Mutating an antibody against a DUF3244 domain-containing protein

The target was a DUF3244 domain-containing protein from Chitinophagaceae: MIPQAMLKITEKVKDDILEIVFSDKQLVTKSYSILCEKGSEIMKGKIAGFTQRTCLYIGELKKGKYQFQMDEHTTTTFEII

The starting antibody Fv, with heavy (HC) and light (LC) chains each numbered sequentially, was: VH: QVQLVQSGAEVKKPGSSVKVSCKASGGKFRYFTISWVRQAPGQGLEWMGWINIYFDKTNYAQKFQGRVIITADESSNTAYMELNSLKSEDTAVYYCAKHIQTKVFDEDGGHMTGMDIWGQGTMVTVSS VL: DIVLTQTPLSLPVSLGDQASISCRSSQSVLADDGDTYLHWYLQKPGQSPKLLIYKASNRASGVPDRFSGSGSGTDFTLKISRVEAEDLGVYFCSQGVKDGRITFGAGTKLELK

Here is the predicted structure of the unmutated complex.
């Protein structure tokens, strides 16, 4: 059985916005982290429950590659270009 | 640095409509959430609705559902509020206001932050 | 709808006094994200409202530190430690805790004795 992704994010960000779309509406508020390429946490926060599409304002982050992490085991990469 | 400038005062007859504009300068308009709030002479503040411009999503107070239409035009950085079937009780100053930008915002519009930038207000007088 | 009840409706003061304004909500305004969605505005005569305090206790940009907000759950207070002439006007509390819905209190007029 192949695991199915629980979320999709914008893979290449040109705007100030990282869009996150969940497969199903979240039932509870969850924490997120954004890690730089070296693995250091540079941004963190919460995403409210009962939402399917959420946007993060990331306009102060520099161009480069990042990891979006939600819970200990959900990690997705994106690039600010 | 964000400013909201509204259209001028209007005098209307009962049964007509009014459309008030709210032009933004500064900031990034497409990420704004803009509320409309009115105030009858000598009265308090009454929230009418908002528009989230990025999602093109509106939320209307129940009292105004069916009579109010809130729209935005990204090309002109302008939000609009149209109120139909005007009555004398609709005589008020109408304000547009921008909500504080948050790091996280979602399509469903769950929790509303404070309104940190307000337009100057537009007097709408409805008289027979 | 969440009803906000402000007391007093009128608050006569002398300049230099401490002032305290209450806002009570009919339901909790604590959201599931841990934030409290209760805000305070001042409207001076002939002017648009101005945000003073957001999320119960955070001062908006440019607001003097003589203004402070406190409270939790359903009971909230705005305090002015030393009233100045520019503080006169009508104070409104507002909430936005759920469903994108916003309501205002009826206002408290801060005026000279």
């Amino acid at each position: 059985m192949i695991p199915q992704a629980m979320l999709k994010i914008t893979e290449k960000v040109k705007d100030d916005i990282l869009e996150i779309v969940f497969s199903d509406k979240q039932l509870v508020t969850k924490s997120y982290s954004i890690l730089c390429e070296k693995g250091s946490e540079i941004m963190k926060g919460k995403i409210a429950g009962f939402t399917q599409r959420t946007c993060l304002y990331i306009g102060e982050l520099k161009k480069g590659k990042y990891q979006f992490q939600m819970d200990e085991h959900t990690t997705t990469t994106f690039e600010i270009i | 640095q964000v400013q909201l400038v509204q259209s001028g005062a209007e005098v209307k007859k009962p049964g007509s409509s009014v459309k008030v504009s709210c032009k933004a300068s500064g900031g990034k308009f497409r990420y704004f959430t803009i509320s409309w709030v009115r105030q009858a002479p000598g009265q308090g503040l009454e929230w009418m609705g908002w528009i989230n411009i990025y999602f093109d999503k509106t939320n209307y107070a129940q009292k105004f559902q069916g009579r109010v239409i809130i729209t935005a035009d990204e090309s002109s950085n302008t939000a609009y509020m149209e109120l139909n079937s005007l009555k004398s009780e609709d005589t008020a100053v109408y304000y547009c206001a921008k909500h504080i930008q948050t790091k996280v915002f979602d399509e469903d519009g769950g929790h509303m932050t404070g309104m940190d930038i307000w337009g100057q207000g537009t007097m709408v007088t409805v008289s027979s | 709808d969440i009803v906000l009840t402000q007391t007093p409706l009128s608050l006569p003061v002398s300049l230099g006094d401490q002032a305290s304004i209450s806002c009570r909500s009919s339901q909790s305004v604590l959201a599931d994200d841990g934030d409290t969605y209760l805000h305070w505005y001042l409207q001076k005569p002939g002017q648009s409202p101005k945000l003073l305090i957001y999320k119960a206790s955070n001062r908006a940009s440019g607001v003097p530190d003589r203004f402070s907000g406190s409270g939790s759950g359903t009971d909230f207070t705005l305090k002015i430690s030393r009233v100045e002439a520019e503080d006169l006007g009508v104070y409104f509390c507002s909430q936005g805790v759920k469903d994108g819905r916003i309501t205002f209190g009826a206002g408290t007029k801060l005026e000279l004795k």

All structures and binding effects described here were predicted by computer, not measured at the bench.

The first mutant combined HC V104→A and F105→W. The valine had rested on target Y32 and L56, and the phenylalanine on target I17 and C55, with a backbone hydrogen bond to C55. Predicted stability was essentially unchanged, so the starting design remained the baseline. Tryptophan added target Y57 while alanine only grazed its neighbors, so a gain may have offset a loss.

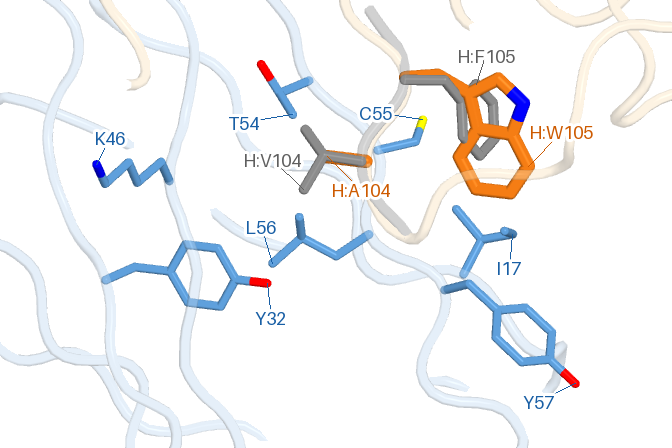
HC V104→A and F105→W, with old side chains gray, new ones orange, and target residues including I17, L56 and Y57 blue. In every panel, a dashed line is a polar contact in that particular model; the discussion ignores those that don't recur across predictions.

Next came HC R30→N, F105→A and D108→V. Besides the ring on target I17 and C55, this replaced an arginine brushing target D15 and an aspartate skimming target K25 and F50 to Q52. The combination was predicted to destabilize the complex. No reliable pose emerged, though losing the ring plausibly left a hydrophobic patch uncovered.

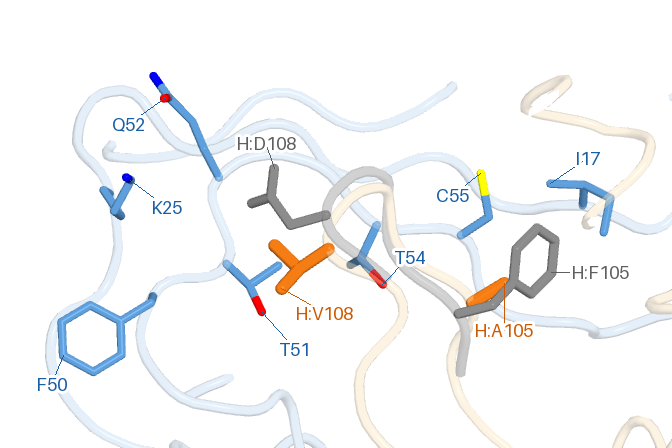
HC F105→A and D108→V beside target I17, T51 and C55.

HC K103→N, paired with HC D108→E, replaced a lysine that lay against target M43 and bonded backbone to backbone with target Y57. Modelled stability held level. Asparagine kept both contacts, and glutamate only grazed target T51. The main-chain bond apparently did not require lysine.

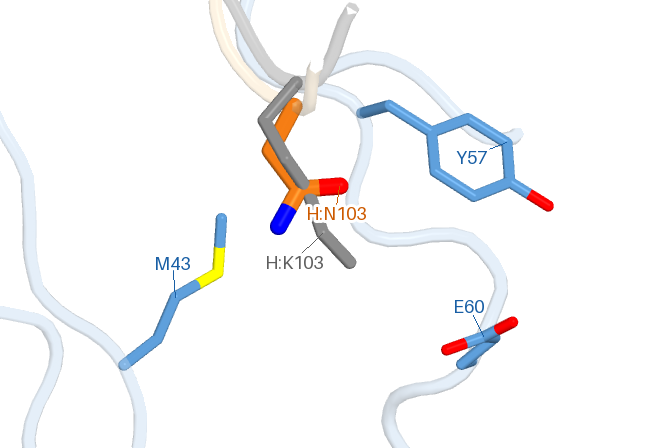
HC K103→N near target M43, Y57 and E60.

Another mutant carried HC Y54→Q, HC D106→V and LC D32→L. The tyrosine had covered target I17 and C55, HC D106 had met target T51 and T54, and LC D32 had skimmed target T29 and G49. The prediction was a less stable complex, with no dependable pose. Less hydrophobic cover, or greasy side chains beside threonine hydroxyls, could have been responsible.

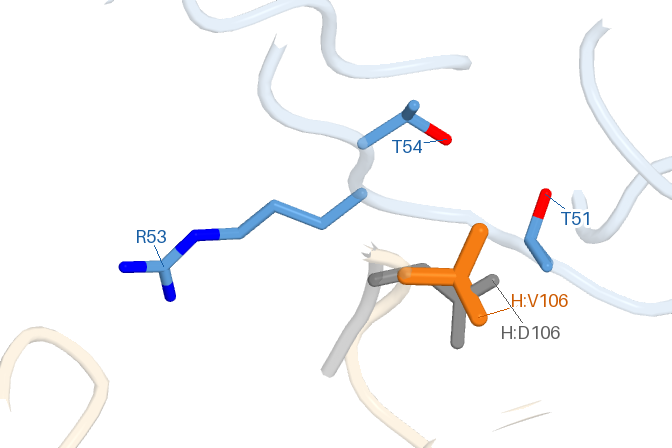
HC D106→V beside target T51, R53 and T54.

HC K28→R, F55→V and D108→Q altered a lysine salt-bridged to target D16, a ring lying on target R53 and C55, and the loosely engaged aspartate. Together they were predicted to destabilize the complex. The geometry was uncertain, but valine may have been too short to replace the ring.

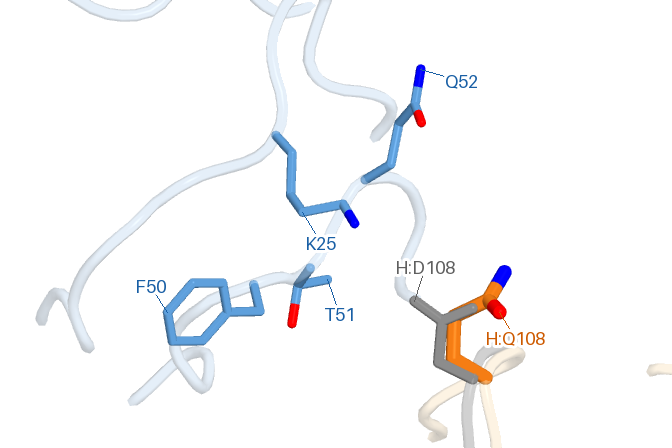
HC D108→Q near target K25, F50, T51 and Q52.

HC Y54→N, F55→Y and F105→Y changed the aromatic residues gathered around target C55 and its neighbors I17 and R53. Destabilization was predicted, and the antibody could not be placed reliably. Each mutation added polarity, which this largely hydrophobic patch may have tolerated poorly.

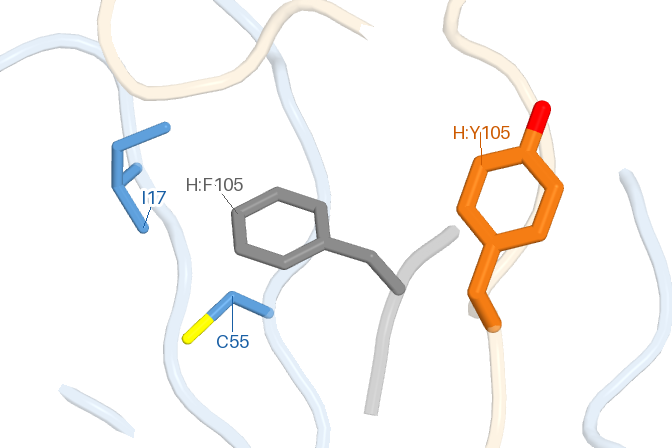
HC F105→Y beside target I17 and C55.

HC E107→S, HC D108→F and LC D33→S removed acids that had, respectively, formed a salt bridge with target R53, skimmed the target's T51 loop and brushed target K46. Computed stability stayed about the same. HC S107 bonded to target R53 through the backbone and HC Q101 settled against target Y57, perhaps compensating for the lost bridge.

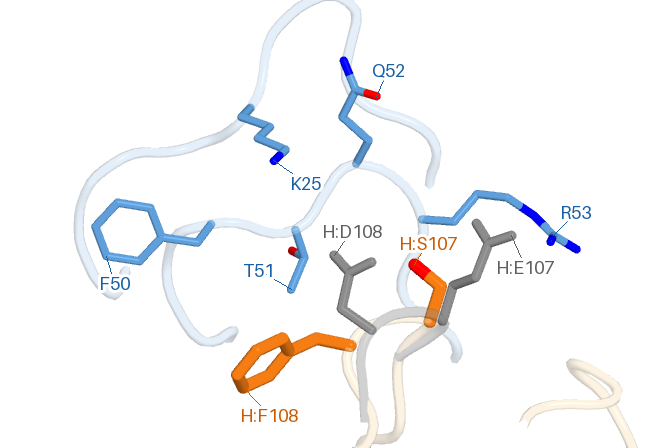
HC E107→S and D108→F near target T51, Q52 and R53.

Still on the starting design, HC V104→A was paired with HC G110→N. The valine had leaned on target Y32 and L56, while the glycine had no steady partner. This pair was predicted to stabilize the complex greatly and became the baseline. Alanine made only glancing contacts, but asparagine hydrogen-bonded to the backbone of target F50. HC D108 also gained a bond to target T51, and LC D33 one to target K46. The HC loop may have seated better, though neither mutation was tested alone.

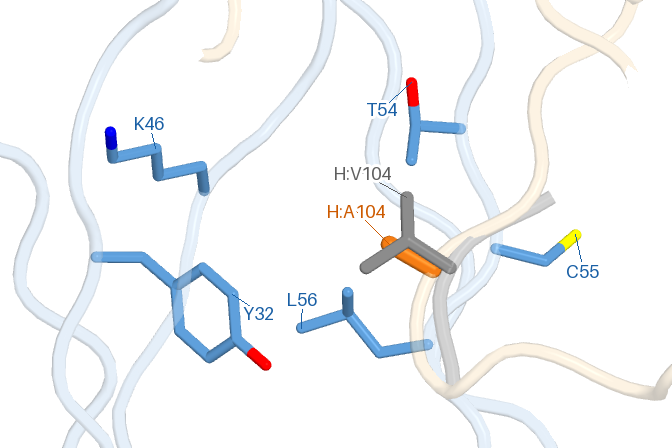
HC V104→A among target Y32, K46, T54, C55 and L56.

HC D108→F and LC D32→S then replaced aspartates that now hydrogen-bonded to target T51 and T29, respectively. A large destabilization was predicted. Phenylalanine still lay against target T51, but both bonds vanished, as did the backbone bond between HC E107 and target R53. HC D108→F had earlier been part of a neutral mutant, so the aspartate may have mattered only once it was bonded, or the LC mutation may have caused the loss.

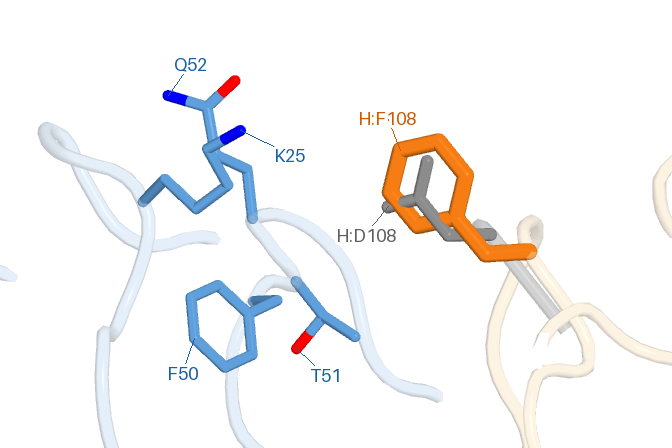
HC D108→F near target K25, F50, T51 and Q52.

HC K103→N and D106→S changed the lysine on target M43 and Y57 and the aspartate on target T51 and T54. They were predicted to destabilize the complex. Local contacts did not explain this, since asparagine preserved them and serine even hydrogen-bonded to target T54. Farther away, HC R30 lost a salt bridge to target D15.

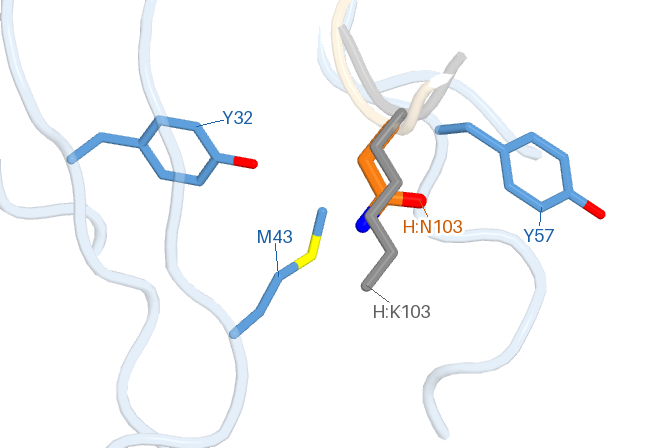
HC K103→N beside target Y32, M43 and Y57.

With HC R30→S, F55→V and A104→T, the changes fell on that bridging arginine, the ring on target R53 and C55, and the alanine grazing target L56. The complex was predicted to be far less stable, and no trustworthy pose remained. Giving up a charge pair and aromatic packing together was a likely cause.

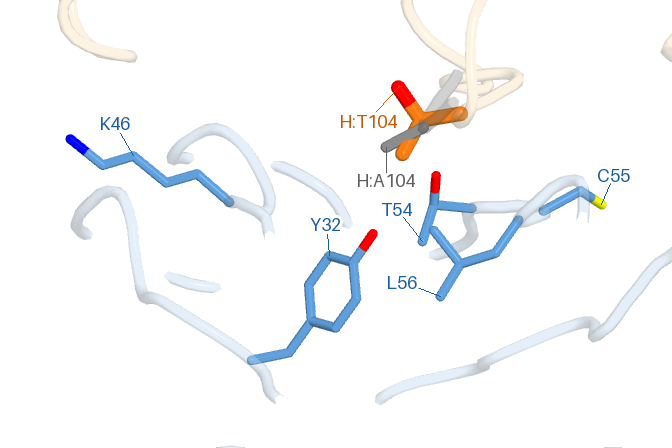
HC A104→T among target Y32, K46, T54, C55 and L56.

HC F105→W and N110→A exchanged the ring on target I17 and C55 and the asparagine bonded to target F50. These mutations were predicted to stabilize the complex, and both were carried forward. Tryptophan kept the ring's contacts, while alanine lost the bond and merely brushed target A48 and G49. New contacts from HC F55 to target T54 and from LC D32 to target T29 suggested a closer overall fit.

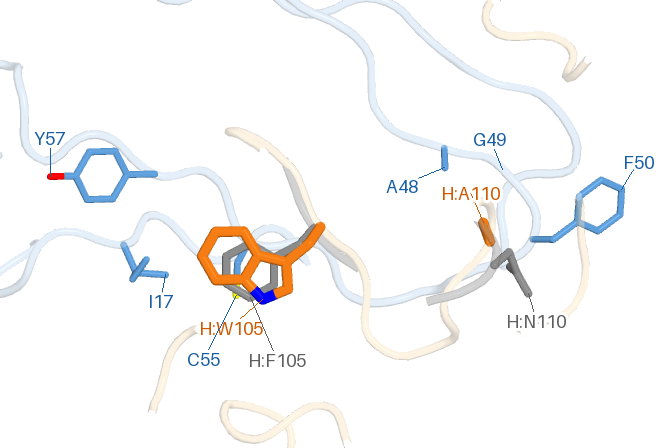
HC F105→W and N110→A near target I17, A48, F50 and C55.

HC K103→W and A110→L followed. In this baseline the lysine bonded to the backbone of target Y57 and paired with target E60, and the alanine sat lightly by target A48 and G49. The mutant was predicted to destabilize the complex severely. Without a reliable pose, crowding and the lost salt bridge were only possible explanations.

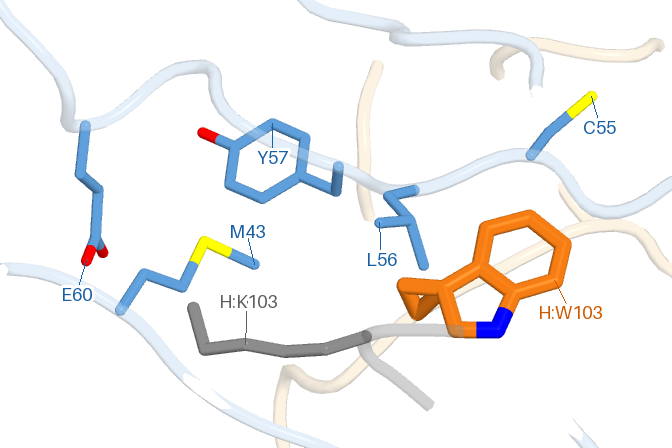
HC K103→W beside target M43, Y57 and E60.

HC Y54→I and A104→V replaced a tyrosine that covered target I17 and C55 and hydrogen-bonded to target E19, along with the alanine grazing target L56. The predicted effect was stabilizing, making this the baseline. Isoleucine kept the packing without the hydrogen bond, and the restored valine reached target Y32. Better hydrophobic fit may have outweighed the polar losses, which included the bridge from HC K28 to target D16.

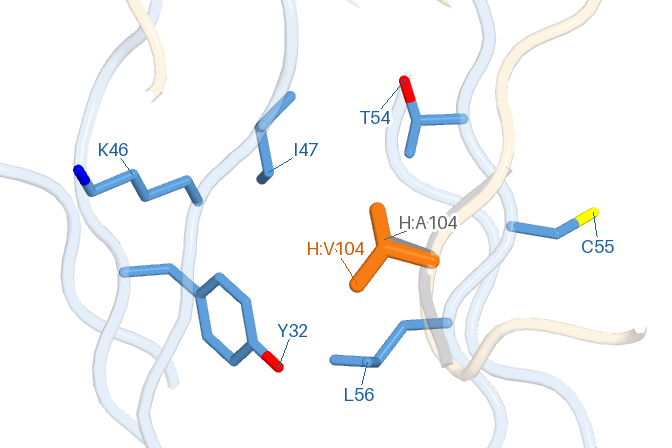
HC A104→V among target Y32, K46, I47 and L56.

HC Y31→A, A110→N and H111→W changed a tyrosine on target I17 and Y57, the alanine near target A48, and a histidine skimming target T29 and A48. The set was predicted to stabilize the complex and was kept. The new tryptophan spread across target T29, K46, I47 and A48, and asparagine rested on A48. HC A31 scarcely reached target I17, but HC W105 took up target Y57, and HC V104 shifted from target Y32 to L56. The broader ring at HC 111 plausibly buried more surface, although its share was not isolated.

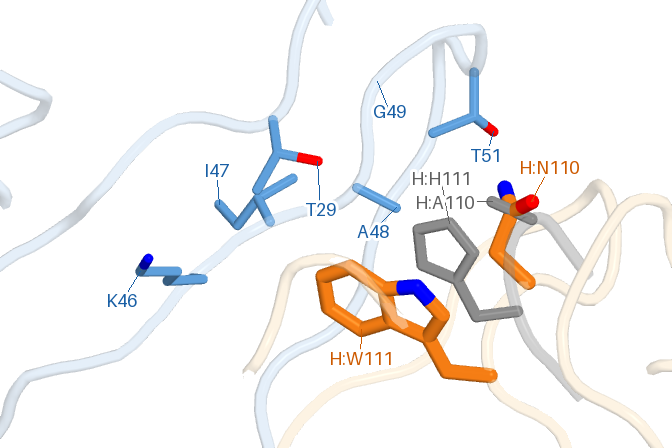
HC A110→N and H111→W near target T29, K46, I47 and A48.

That mutant was the best overall, predicted to form a far more stable complex than the start. It carried HC Y31→A, Y54→I, F105→W, G110→N and H111→W, with HC 104 back at valine.

Its sequence was: VH: QVQLVQSGAEVKKPGSSVKVSCKASGGKFRAFTISWVRQAPGQGLEWMGWINIIFDKTNYAQKFQGRVIITADESSNTAYMELNSLKSEDTAVYYCAKHIQTKVWDEDGNWMTGMDIWGQGTMVTVSS VL: DIVLTQTPLSLPVSLGDQASISCRSSQSVLADDGDTYLHWYLQKPGQSPKLLIYKASNRASGVPDRFSGSGSGTDFTLKISRVEAEDLGVYFCSQGVKDGRITFGAGTKLELK

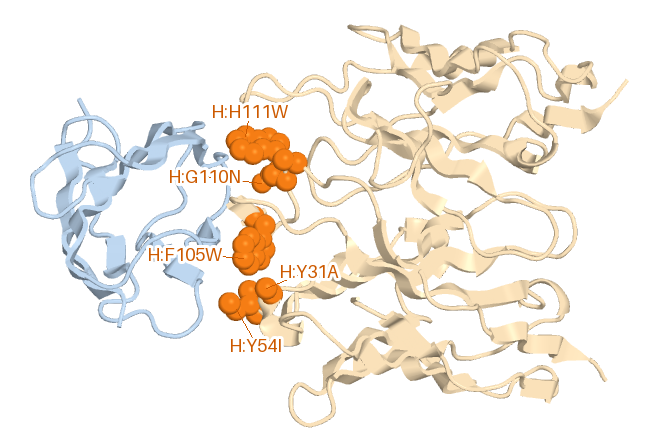
The whole final complex, with the target pale blue, the antibody pale orange and side chains that differ from the start as orange spheres.

So what did this target want? The predictions favored hydrophobic cover over target I17 and C55, supplied by isoleucine at HC 54, phenylalanine at HC 55 and a large aromatic at HC 105. Alongside it, the backbones of HC K103, W105 and E107 paired with the target strand at Y57, C55 and R53. Small nonpolar residues suited HC 104, and the best design laid a broad ring from HC 111 over target T29 and K46 to A48. Both asparagine and alanine served at HC 110.

Around that core, the predictions favored polar partners: HC R30 for target D15, and aspartates at HC 106, HC 108 and LC 32 for the target's threonines. They argued against shrinking HC 55 or 105, putting polar amides at HC 54, loading HC 103 and 110 with bulk, or removing aspartates that were already hydrogen-bonded. Every mutant combined several mutations, so these preferences were firmer for the combinations than for any single residue.